# Side-chain requirements at a nanobody interface with SdhE

The starting design is a nanobody modelled against the FAD assembly factor SdhE from Alphaproteobacteria, which it meets with all three CDRs and part of its framework.

Target sequence: MAEPAHLSPRLARAKFRAWHRGTREADYMFGCYFDTFHTAWDEAALAWFEALLEEEDVDVLAWALGTAEPPVRLQGGQMDALRKFDYVSI

Starting nanobody: QVQLVESGGGLVQAGGSLRLSCAASGFTGEPILSAWFRRAPGKEREFVAAILASGDFAFYTDSVKGRFTISRDHAKNTVSLQMNSLRPEDTAVYYCATRTADNINLYWGQGTRVTVSA

Numbering is sequential along each chain and follows no antibody scheme. The nanobody's L33, L52 and F59 gather around target F85, while its F57 lies against target R24, Y28, V88 and I90. CDR3 hydrogen-bonds to the SdhE backbone. In the framework, F37 and F47 rest on target T67 and L65, and K65 forms a salt bridge with target E25.

All structures and binding outcomes here are computed, and none is measured. Each step mutates the best nanobody so far, called the template, and is compared with it.

## 1. R99M

R99M weakens predicted binding. The CDR3 arginine hydrogen-bonds to the backbone of target A64, L65 and R83. Methionine removes a positive charge near that R83 but cannot donate these bonds, and the variant has no reliable placement.

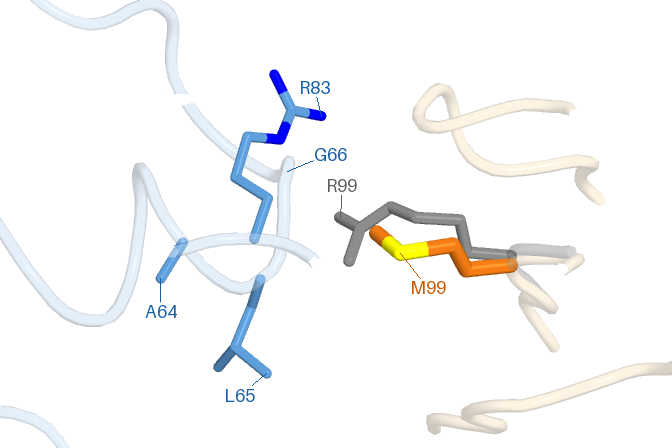
R99M overlaid on the template's pose, with the old side chain gray, the new one orange, and target A64, L65, G66 and R83 blue. In every panel, a dashed line is a polar contact in that particular model; only those that persist from model to model count as bonds in the text.

## 2. F57V

Predicted binding is weaker with F57V. The CDR2 ring spans target R24, Y28, V88 and I90. Valine is probably too short to cover this patch, and the binding mode becomes uncertain.

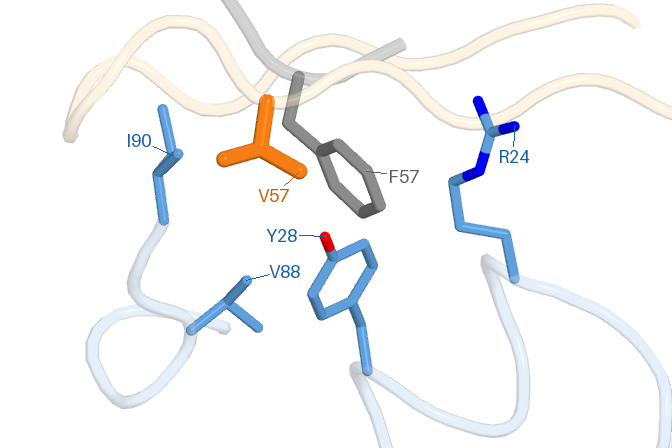
F57V with target R24, Y28, V88 and I90.

## 3. F59H/I104Q

F59H/I104Q leaves predicted binding about the same, so the template stays. In CDR2, H59 touches target L65 in place of E25, L61 and F85. In CDR3, Q104 keeps the backbone bond to target R83 and adds packing on D80. Elsewhere, nanobody F47 gains target T67, nanobody F57 trades target R24 and V88 for E25, and the framework salt bridge disappears. Gains and losses may cancel.

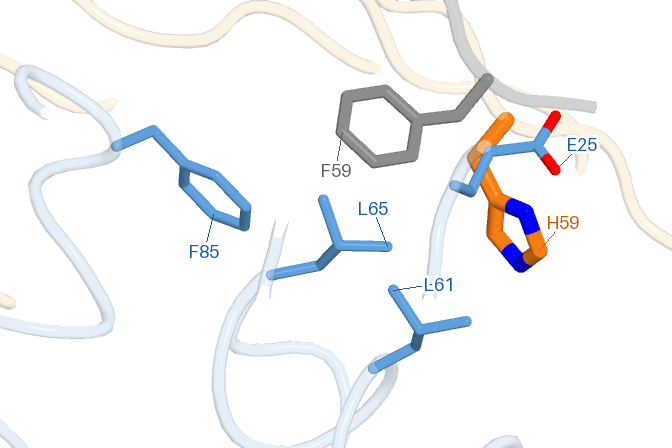
F59H with target E25, L61, L65 and F85.

## 4. L52D

With L52D, predicted binding is weaker. The CDR2 leucine sits against target F85 and V88, whereas the aspartate variant finds no settled position. Burying a carboxylate against nonpolar side chains is likely costly.

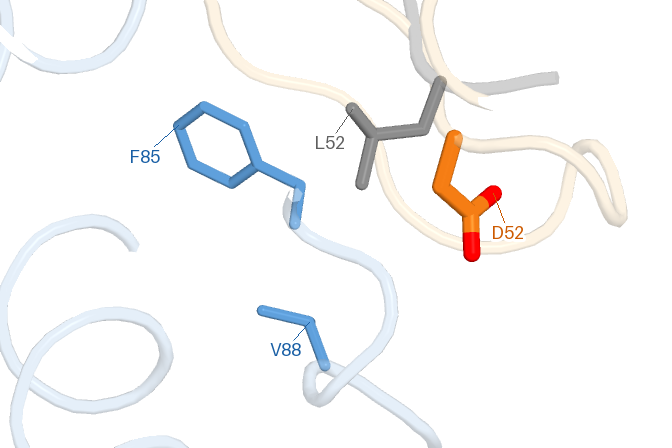
L52D beside target F85 and V88.

## 5. L33D/L52K

The pair L33D/L52K gives weaker predicted binding. Both leucines, in CDR1 and CDR2, touch target F85, and charging them leaves no dependable complex. Lost hydrophobic packing is a plausible cause, though neither mutation is isolated.

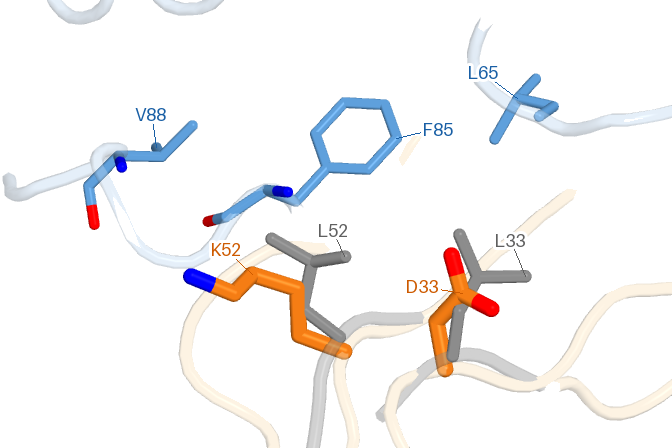
L33D/L52K overlaid on the template's pose, with target L65, F85 and V88.

## 6. R99T

R99T is predicted to bind more weakly. Threonine can hydrogen-bond, but probably cannot reach the target backbone that arginine engages at A64, L65 and R83. The nanobody's placement becomes doubtful.

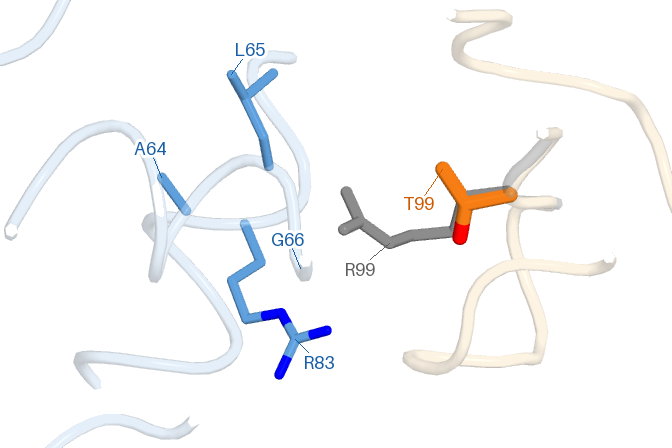
R99T superimposed on the template's pose, with target A64, L65, G66 and R83.

## 7. R99W

Weaker predicted binding follows R99W, with no well-defined pose. Tryptophan is large, but its rigid ring lacks arginine's fan of hydrogen-bond donors, suggesting that bulk alone does not satisfy this stretch of target backbone.

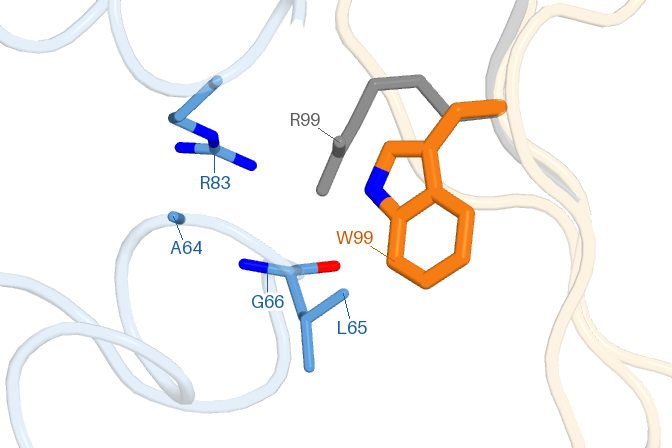
R99W laid onto the template's pose, with target A64, L65, G66 and R83.

## 8. I32E/L33Y

I32E/L33Y weakens predicted binding. In CDR1, I32 packs against target K84 and L33 against target F85. Glutamate could in principle pair with the lysine, but no trustworthy arrangement emerges, and either mutation could be responsible.

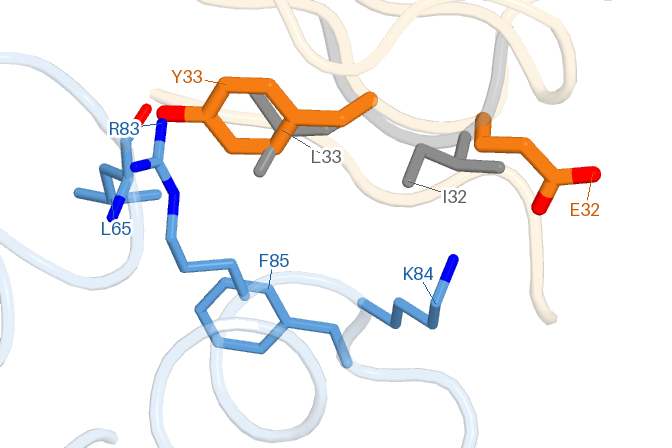
I32E/L33Y overlaid on the template's pose, with target L65, R83, K84 and F85.

## 9. I32V/F59V

For I32V/F59V, predicted binding is weaker and the docking uncertain. Both side chains stay hydrophobic but shrink, perhaps loosening contact with target K84 on one side and E25, L61 and F85 on the other. Their separate effects are unknown.

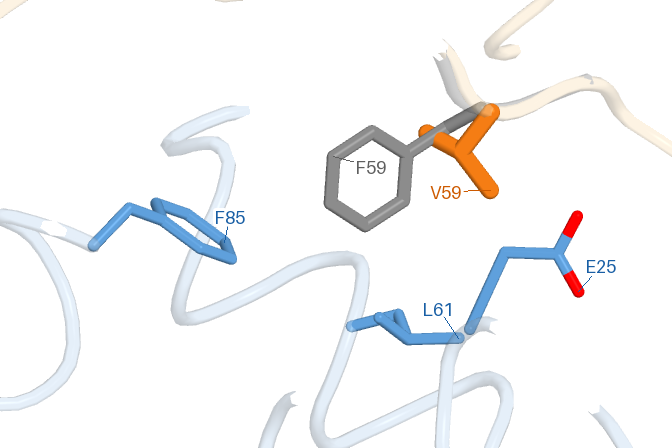
F59V superimposed on the template's pose, with target E25, L61 and F85.

## 10. L33W

L33W makes predicted binding weaker. Leucine fits against target F85, where the much larger indole may crowd the interface, although the variant's pose is too uncertain to confirm this.

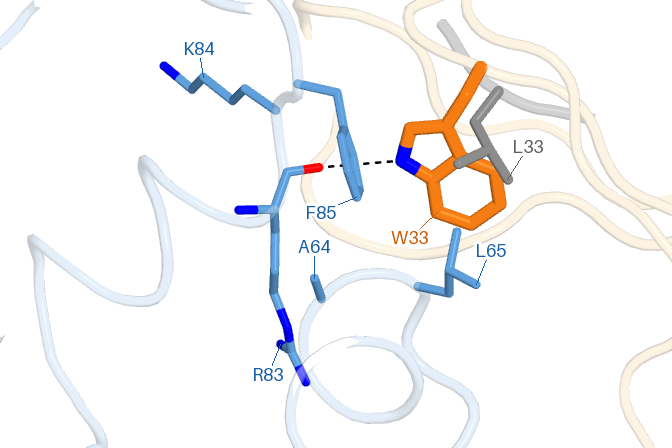
L33W with target A64, L65, R83, K84 and F85.

## 11. F57D

Predicted binding weakens with F57D, and no clear binding mode remains. Aspartate might complement target R24, but that apparently cannot replace the ring's packing across R24, Y28, V88 and I90.

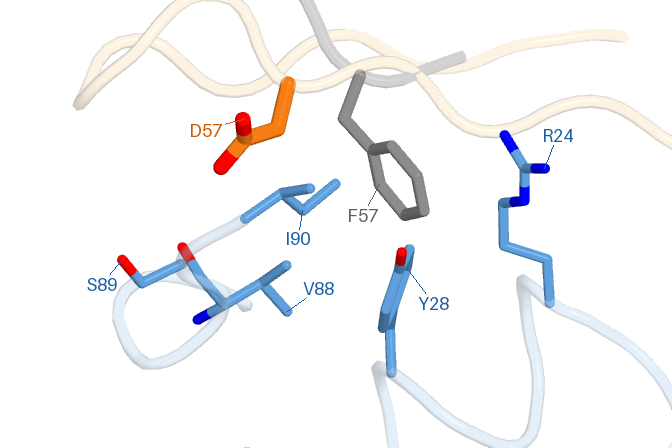
F57D with target R24, Y28, V88, S89 and I90.

## 12. I104D

I104D strengthens predicted binding and enters the template. This CDR3 position bonds through its backbone to target R83 both before and after. The gain may be electrostatic, since a carboxylate now lies where target R83 and nanobody R99 bring positive charges together.

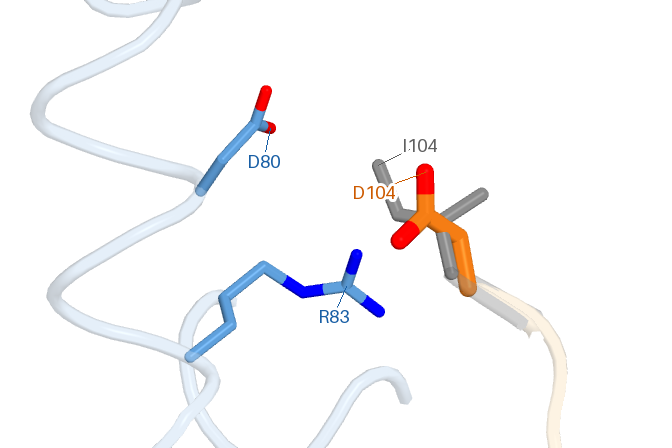
I104D beside target D80 and R83.

## 13. L52Y

With L52Y, predicted binding is much weaker. Leucine's fit against target F85 and V88 gives way to an unresolved complex. Together with L52D, this suggests a site that needs a compact, nonpolar side chain.

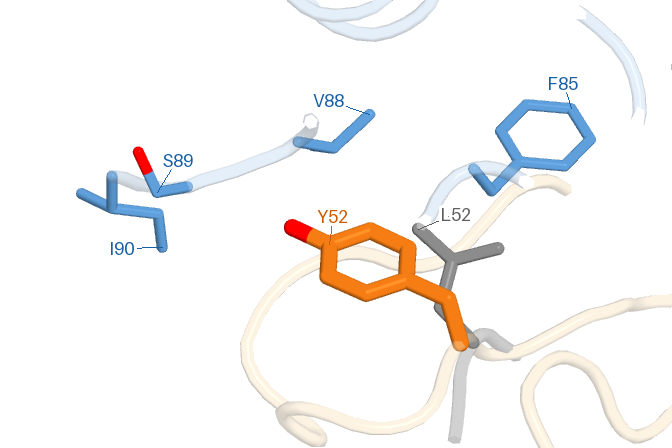
L52Y with target F85, V88, S89 and I90.

## 14. A101W

Predicted binding is essentially unchanged by A101W, which is not kept. The CDR3 alanine only grazes target K84, while tryptophan packs against K84 and D86 and makes a backbone bond to K84. The contacts do not explain why no benefit follows.

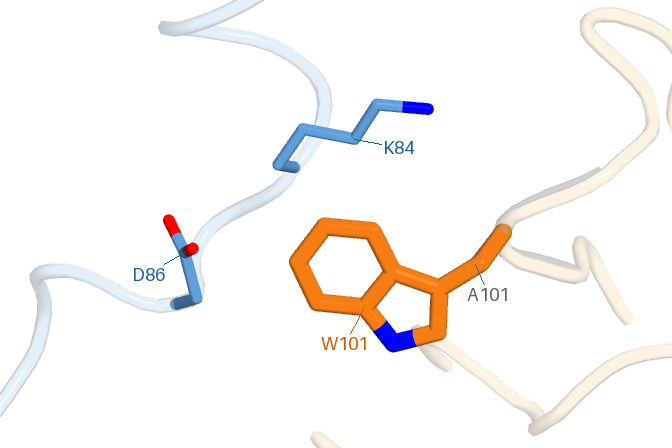
A101W beside target K84 and D86.

## 15. R99V

R99V gives much weaker predicted binding and no credible pose. In this template the arginine packs against target R83 as well as bonding to the backbone of A64, L65 and R83. Like the earlier replacements, valine presumably cannot reproduce that network.

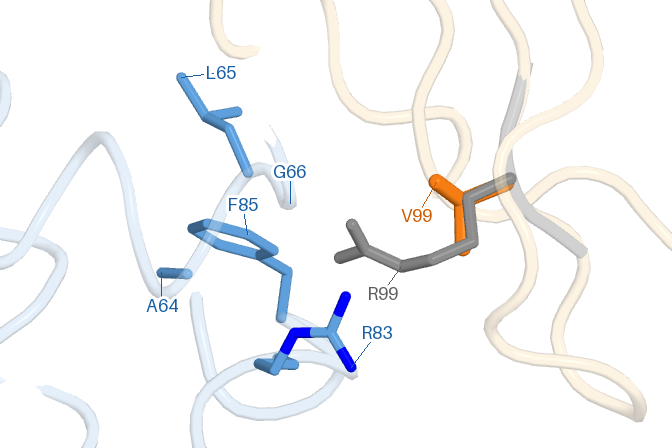
R99V overlaid on the template's pose, with target A64, L65, G66, R83 and F85.

## 16. G55S

G55S makes predicted binding much stronger and is carried forward. Locally little changes: the CDR2 glycine brushes target I90, and serine brushes V88. Farther away, framework F47 and W108 gain packing on target L61 and T67 respectively, and the backbone of nanobody Y60 bonds to target E25. Serine may restrain the loop and so seat the whole nanobody more closely.

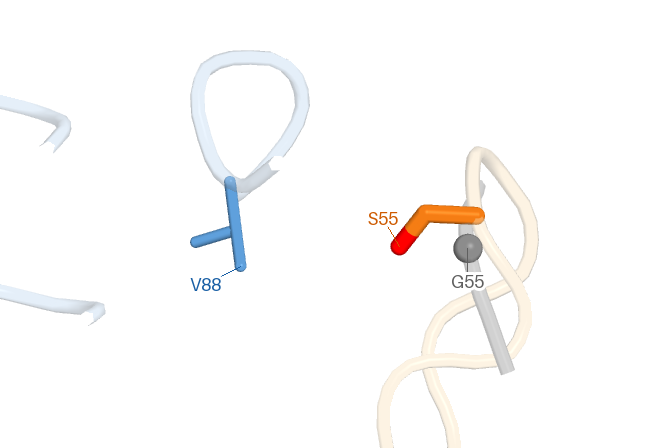
G55S beside target V88.

## 17. S34M/A58M

Predicted binding is stronger with S34M/A58M, and both join the template. Position 34 in CDR1 has no persistent target contact before or after, and position 58 in CDR2 keeps its backbone bond to target R24. Nanobody L33 loses a contact with target L65. These contacts do not explain the gain, and neither mutation can be credited alone.

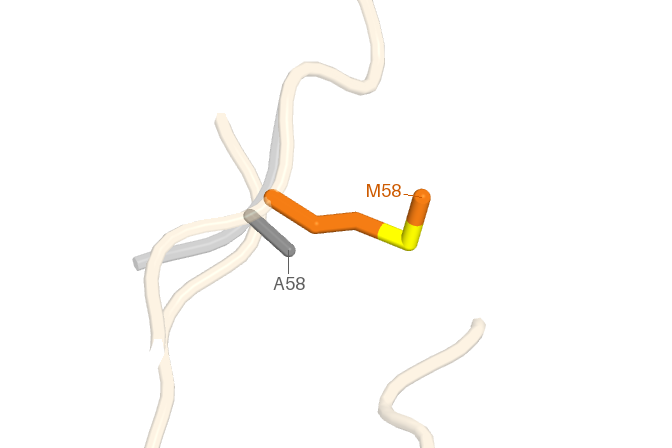
A58M, with no target residue near enough to be drawn.

## 18. F57Y

F57Y is predicted to bind much more weakly. Tyrosine retains the packing on target R24, Y28, V88 and I90 and adds a hydrogen bond to R24, but nanobody M58 loses its backbone bond to that same arginine. The hydroxyl may draw it away from a more valuable interaction.

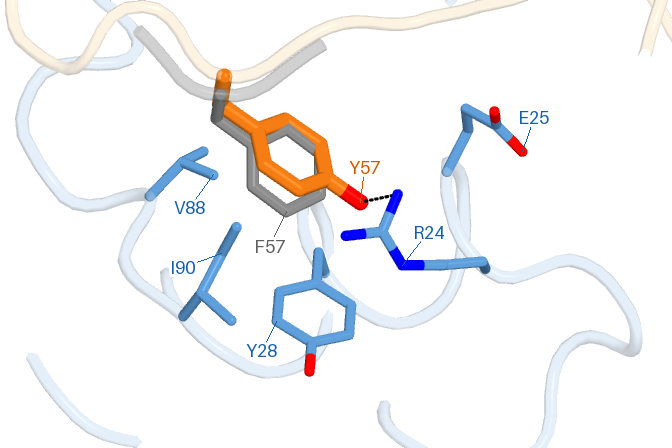
F57Y with target R24, E25, Y28, V88 and I90.

## 19. L33Y

L33Y strengthens predicted binding and is kept. Tyrosine preserves leucine's contact with target F85, adds packing on L65 and hydrogen-bonds to the L65 backbone. Its single ring and terminal hydroxyl may fit where tryptophan does not. The weaker prediction in step 8 could reflect the accompanying I32E or the earlier template.

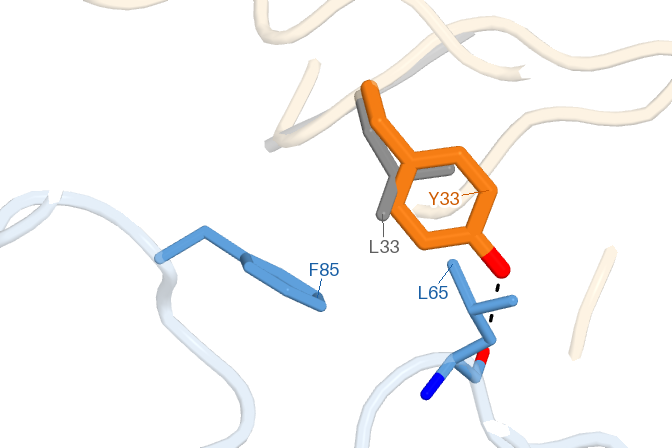
L33Y beside target L65 and F85.

## The resulting design and what SdhE favors

The best design carries L33Y/S34M/G55S/A58M/I104D. Its interface is modelled with confidence, and its predicted binding is much stronger than that of the start.

Final nanobody: QVQLVESGGGLVQAGGSLRLSCAASGFTGEPIYMAWFRRAPGKEREFVAAILASSDFMFYTDSVKGRFTISRDHAKNTVSLQMNSLRPEDTAVYYCATRTADNDNLYWGQGTRVTVSA

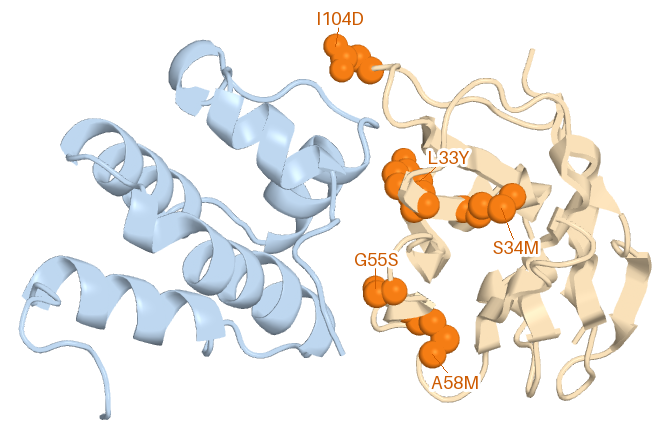
The whole final complex, with SdhE pale blue, the nanobody pale orange and side chains that differ from the start as orange spheres.

The predictions favor a hydrophobic cluster around target F85, built from nanobody I32, Y33, L52 and F59, with the tyrosine also bonding to the target backbone. Beside it, they favor phenylalanine at nanobody position 57, covering target R24, Y28, V88 and I90. Nanobody F37, F47, L106 and W108 extend the packing over target L61, L65 and T67.

Among polar residues, the nanobody's R99 is preferred to every replacement tried, probably for its reach to the target backbone. Aspartate is favored at 104 and serine at 55; in the final model they form, respectively, a salt bridge with target R83 and a hydrogen bond to the backbone of target V88. Nanobody M58 and Y60 bond through their backbones to target R24 and E25, and the K65 salt bridge persists.

The predictions argue against replacing nanobody R99, placing charge or a bulky ring at 52, putting tryptophan at 33, or shrinking, charging or hydroxylating F57. Added contacts alone, as with A101W, do not ensure stronger predicted binding.